# Side-chain substitutions in a nanobody designed against desulfoferrodoxin

The target was desulfoferrodoxin from Erysipelotrichia.

Target sequence: MRFYKCDICGNFVAMVEDSGVNPFCCGQKMTEVVANTQEEVATEKHIPVIEVKDNKAIITVGDVLHPMIKVHWIEWILLVTTEGNKRKVLSPNDAPVAEFALLPNEKVLSAYAYCNLHGLWKRDNN

Starting nanobody, numbered sequentially rather than by an antibody scheme: QVQLAETGGGLVQPGGARTLSCAASESDFEKYLMGWYRQAPGKPRELVAEIDSEGDSAYGDSLKGRFTISRDNAANTVNLQMNNLAPEDTALYYCNAIRKRGSKAYDYWGQGTQVTVSS

Computed backbone of the complex, before any changes:
Amino acid sequence: MRFYKCDICGNFVAMVEDSGVNPFCCGQKMTEVVANTQEEVATEKHIPVIEVKDNKAIITVGDVLHPMIKVHWIEWILLVTTEGNKRKVLSPNDAPVAEFALLPNEKVLSAYAYCNLHGLWKRDNN
Amino acid sequence: QVQLAETGGGLVQPGGARTLSCAASESDFEKYLMGWYRQAPGKPRELVAEIDSEGDSAYGDSLKGRFTISRDNAANTVNLQMNNLAPEDTALYYCNAIRKRGSKAYDYWGQGTQVTVSS
């Protein structure tokens, strides 16, 4: 799944149907947001942890819990499965955790988390 | 670019208390999210506490109640009060400052101050 951000207005988009053409916003190409590119801030564990149990996927951000305050929080968690994708929006003061119900035979492929300060992070479920 | 200087580390007995202080060399101190992180040998760096310019704060797991972060925007300082210290609190403690400029956030780090709790 590819993500883009407008450097002018801050619009953030995910490519639901991806033609390979870069989207434009505010008269210019949007900037692709690539997961796991903020290596200098790896002291916080931003990479999601995936646990599958009892027909649920439990996504925790990360090995050490991420802060959840108004100026610094995980904005959302997105799960990619064999059935599509699911997104949980989080607020400050929520735990940095999302639970997703799974259908029978639904497999988890990856999880994304977005930090308002440190960008996009992902884990592939290999 | 902000410069950060930590003080207050040292050797402490179990059950003891210690206050760490961080001085920031920046006129725009109120624009920063301030925090304390720690790193024990062989462990990843972890959040201890952070505090925004309005005093809203977050703490690492199980640290709330023992540790208290505070800031003085007039003095450009952030403090960490640590109570009931135990050997597992032994670590290098780093001051951290984060500022958002446009769509990007930038982290700044101090050199760290060592806290050692005798076993």

All structures and binding effects described here were predicted by computation, not measured.

Mutant 1. The I98Q variant was predicted to be a far weaker binder than the reference, at this point the starting nanobody. I98, in the binder's CDR3, had rested against target L117, and with glutamine there the complex could not be modelled reliably. A polar amide is probably a poor replacement for a hydrocarbon side chain beside a leucine.

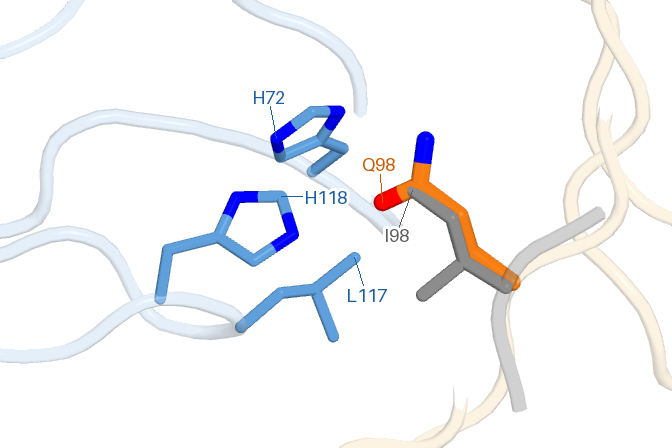
I98Q near target H72, L117 and H118, with the old side chain in gray, the new one in orange and target residues in blue. Here and below, any dashes link polar atoms that lie close in one sampled model; the text follows the consensus of the predictions, so the two can differ.

Mutant 2. Next to the reference, the E54D and D56E double variant bound better in the prediction, and it became the new reference. Both positions lie in CDR2, where E54 had made no lasting contact and D56 had only grazed target I69 and K70. Now D54 and E56 each formed a salt bridge with K70, and E56 lay against I69. The nanobody also shifted, so that its D52 paired with K70, its A58 met target P67 and its D61 met target V64. Acidic groups around a lysine make chemical sense, but neither substitution could be credited alone.

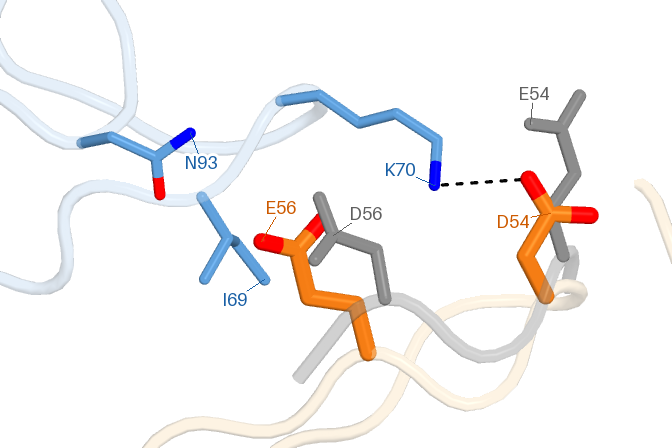
E54D and D56E with target I69, K70 and N93.

Mutant 3. Together, D52S in CDR2 and A105Y in CDR3 appeared neutral for predicted binding and were not kept. D52 had paired with target K70 and leaned on V71, whereas serine only brushed V71. Y105 touched target L117, as alanine had. Binder D54 and E56 also lost their salt bridges, while hydrogen bonds formed from E56 to the K70 backbone and from binder Y37 to target K45. Either the gains offset the losses, or the salt bridges mattered less than they seemed to.

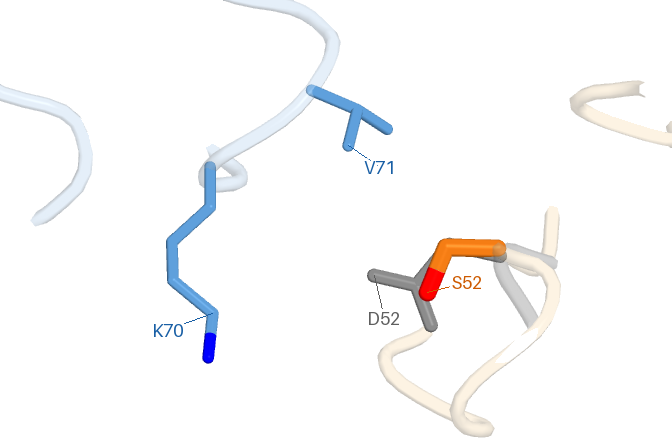
D52S with target K70 and V71.

Mutant 4. For G102R, the predicted outcome was a gain of affinity, and this mutant became the reference. Neither glycine nor arginine at this CDR3 position made a consistent contact, but nearby binder K100 gained a hydrogen bond to the backbone of target N116. The effect may have been indirect, since replacing a flexible glycine can restrict the shapes a loop adopts.

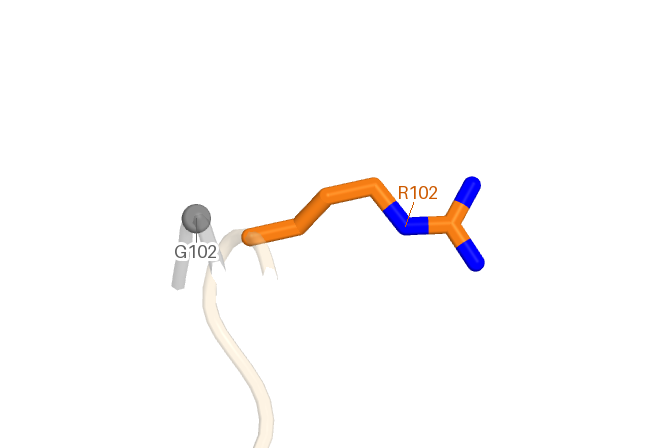
G102R, with no target residue near enough to be drawn.

Mutant 5. The D107E variant was modelled as a much weaker binder than the reference and was dropped. Both acids at this CDR3 position hydrogen-bonded to target H118. With the longer glutamate, however, binder Y37 lost its contact with target K45, and binder K100 came close to the like-charged target K5. Keeping the hydrogen bond may have forced the rest of the interface into a poorer fit.

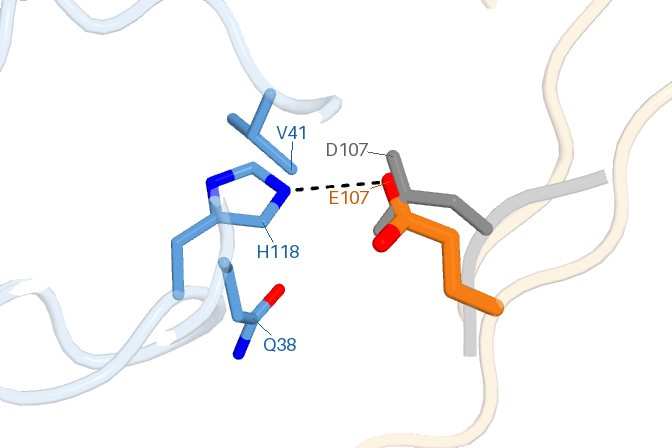
D107E with target Q38, V41 and H118.

Mutant 6. Compared with the reference, the A58K variant was expected to bind far worse and was set aside. The small CDR2 alanine had sat against target P67, and the lysine version gave no trustworthy binding arrangement. A long, charged side chain probably could not be accommodated at this close, nonpolar contact.

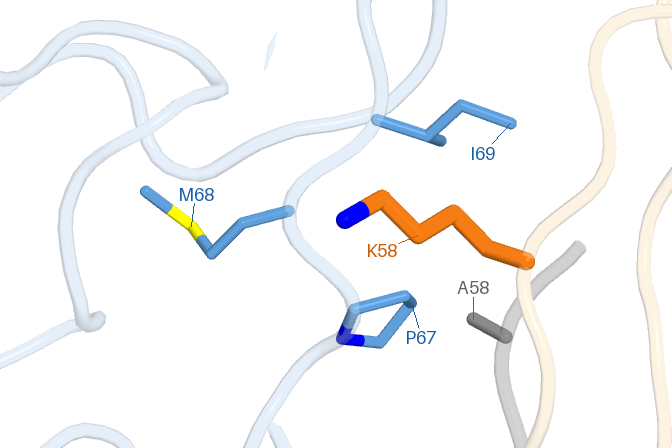
A58K with target P67, M68 and I69.

Mutant 7. I98Q, now made in the reference carrying E54D, D56E and G102R, appeared to compromise predicted binding severely. Once again, replacing the isoleucine that touched target L117 left no dependable model of the complex. The improvements elsewhere had not made this position tolerant of glutamine, and I98 stayed.

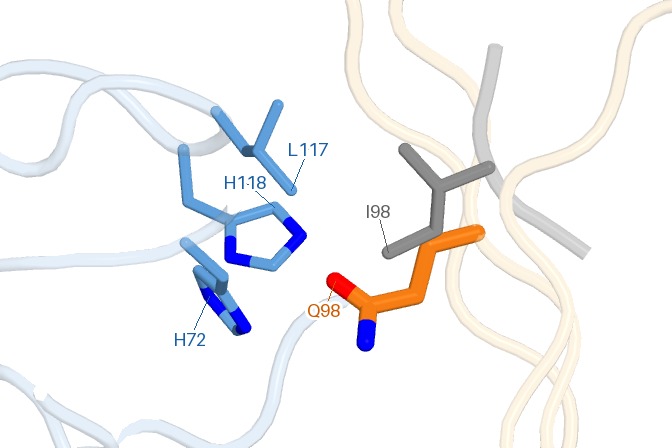
I98Q with target H72, L117 and H118.

Mutant 8. A105S brought essentially no change in predicted affinity, so alanine was retained. Serine preserved the contact with target L117 and added a hydrogen bond to its backbone. A new hydrogen bond need not be a net gain, because a hydroxyl gives up bonds to water to form it. Together with mutant 3, this suggested a permissive position.

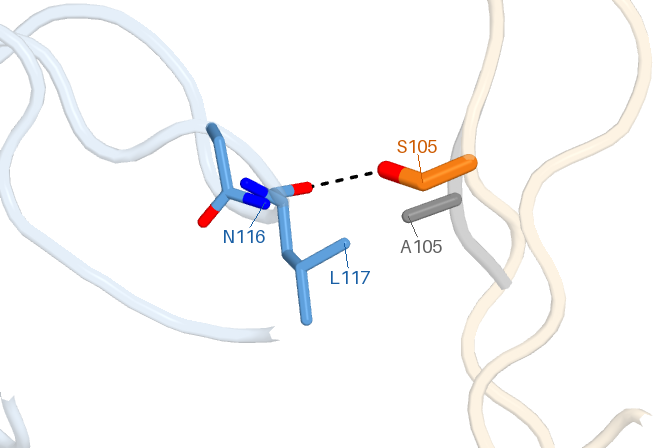
A105S with target N116 and L117.

Mutant 9. The variant combining I98Q and D107L was predicted to be a far weaker binder than the reference and was discarded. It replaced both the isoleucine against target L117 and the aspartate bonded to target H118, and no convincing complex emerged. Leucine cannot make that hydrogen bond, but I98Q was already so damaging alone that the cost of D107L could not be judged.

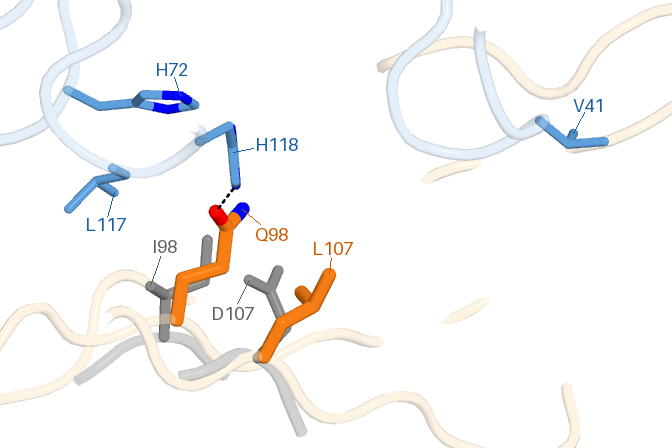
I98Q and D107L with target V41, H72, L117 and H118.

Mutant 10. Set against the reference, the E50I variant bound much worse in the model and was not kept. E50, in CDR2, had lain against target P67, I69 and H72 and hydrogen-bonded to H72. Isoleucine still touched all three but could not form the bond. The nanobody shifted, its A58 leaving P67 and its Y37 trading target K45 for E44. Nonpolar contact alone seemed insufficient here, which pointed to a role for the glutamate's carboxylate.

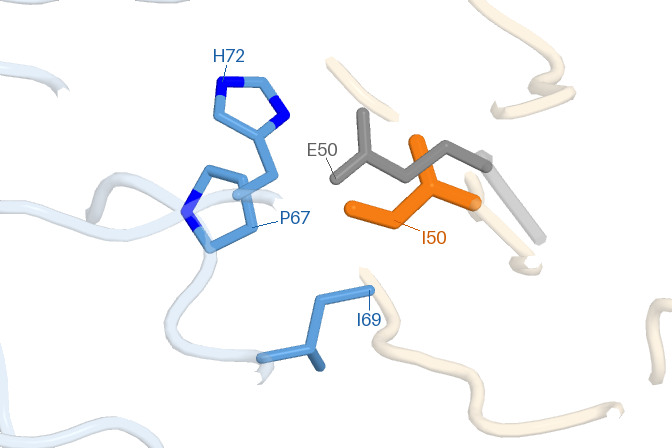
E50I with target P67, I69 and H72.

Mutant 11. The pair L33Y and I98F appeared to weaken predicted binding, and the reference stood. L33, in CDR1, had touched target V71 and H72, while I98 had touched L117. With two aromatic rings in their place, the nanobody bound in a different orientation, with Y33 against target L117 and H118 and F98 against H46, H118 and W121. The rings may have been too bulky for the original arrangement, though their separate effects were unknown.

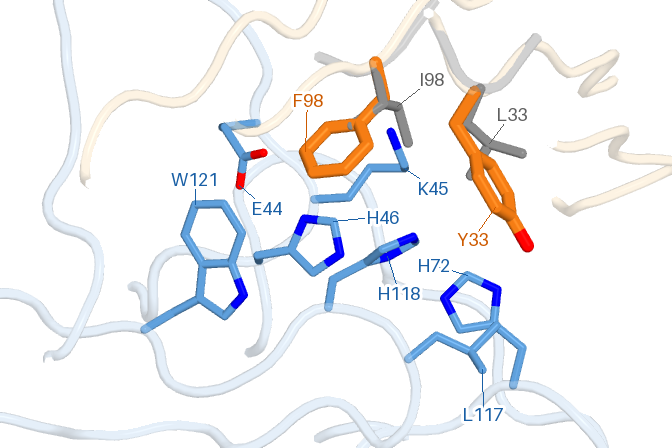
L33Y and I98F with target E44, K45, H46, H72, L117, H118 and W121, with the old binder laid onto the new pose.

Mutant 12. For S103V, the prediction was a gain of affinity, making this the new reference. The backbone of this CDR3 residue hydrogen-bonded to target K5 both before and after, and valine added contacts with target D7 and G10. Its branched, nonpolar side chain probably covered surface that serine had left open, without disturbing the existing bond.

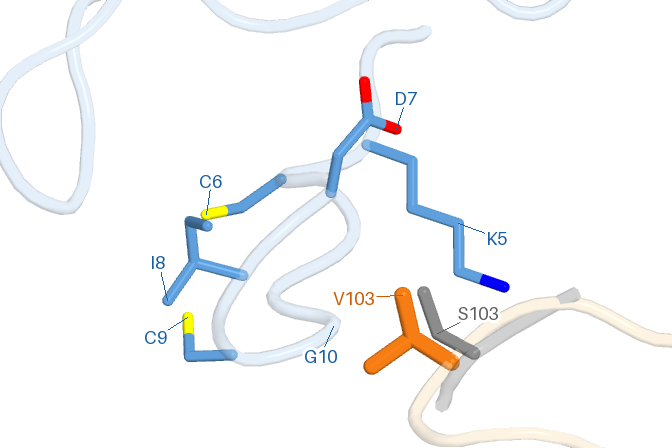
S103V with target K5, C6, D7, I8, C9 and G10.

Mutant 13. The S57T variant was about equal to the reference in predicted binding and was not carried forward. Serine and threonine at this CDR2 position both made only glancing contact with target I69, so the extra methyl group presumably had little to press against. A new contact between binder P44 and target E44 brought no evident benefit.

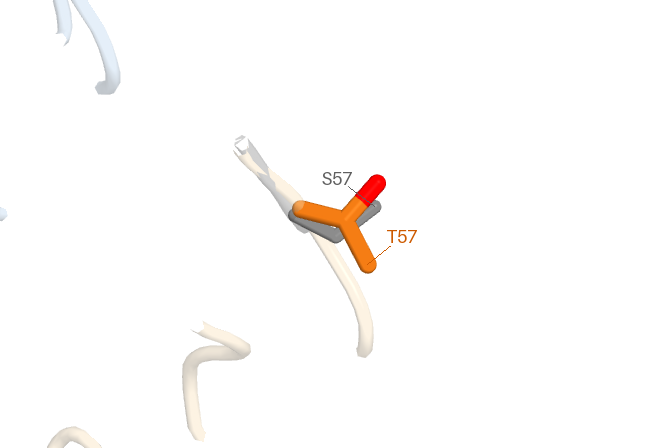
S57T, with no target residue near enough to be drawn.

Mutant 14. Next to the reference, the variant with E50S and D107E was computed to bind far worse and was dropped. The original acids had hydrogen-bonded to target H72 and H118, respectively, and the mutant had no reliably predicted position on the target. Serine was probably too short to stand in for E50, but D107E alone had caused a large loss and could have accounted for this one.

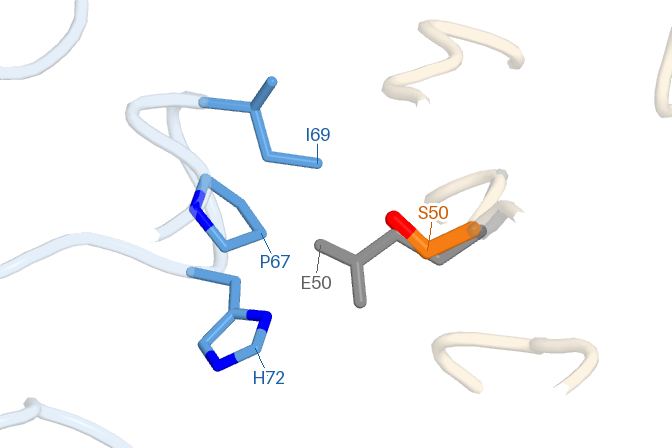
E50S with target P67, I69 and H72, with the variant laid onto the earlier design's pose.

Mutant 15. E50D appeared to compromise predicted binding heavily, and glutamate was retained. Aspartate kept the charge but was one carbon shorter, and no credible complex was found. Taken with E50I, this suggested that the position needed both the length to lie along target P67 and I69 and a polar tip that reached H72.

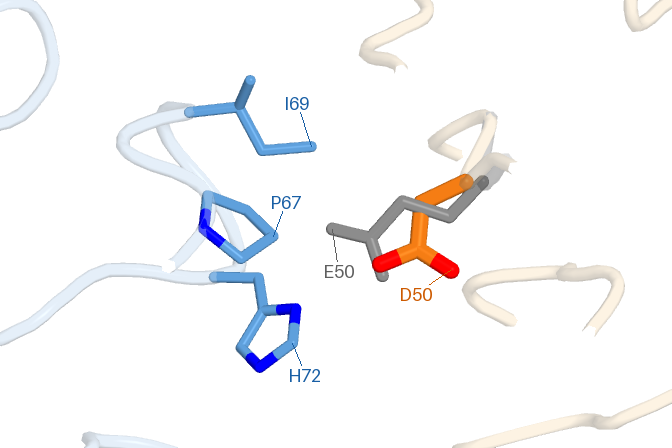
E50D with target P67, I69 and H72, with the variant laid onto the earlier design's pose.

The best design was mutant 12, which carried E54D, D56E, G102R and S103V. It had a confidently modelled interface and was predicted to bind far better than the starting nanobody.

Final sequence: QVQLAETGGGLVQPGGARTLSCAASESDFEKYLMGWYRQAPGKPRELVAEIDSDGESAYGDSLKGRFTISRDNAANTVNLQMNNLAPEDTALYYCNAIRKRRVKAYDYWGQGTQVTVSS

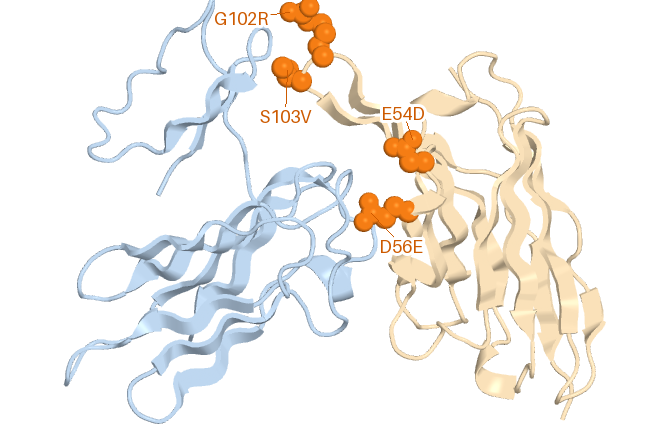
The whole final complex, with the target in pale blue, the binder in pale orange and the side chains that differ from the start as orange spheres.

Overall, the predictions favored a binder that met two target histidines with acids of particular lengths: glutamate at binder position 50 for H72, and aspartate at 107 for H118. They also favored nonpolar side chains of modest size, with I98 against target L117, A58 against P67 and, less certainly, L33 against V71 and H72.

Toward the edges, the predictions favored valine at 103 against target D7 and G10, and arginine at 102, which in the final model hydrogen-bonded to the backbone of target I8. The D54 and E56 pair was also preferred, although its salt bridges were absent from that model, where E56 instead touched target I69 and bonded to the K70 backbone. Binder positions 57 and 105 tolerated the changes tried, as did 52 alongside A105Y. The changes to avoid, by these predictions, were altering the length of either histidine-binding acid, making position 50 nonpolar, placing glutamine at 98 or lysine at 58, and putting aromatic rings at 33 and 98 together.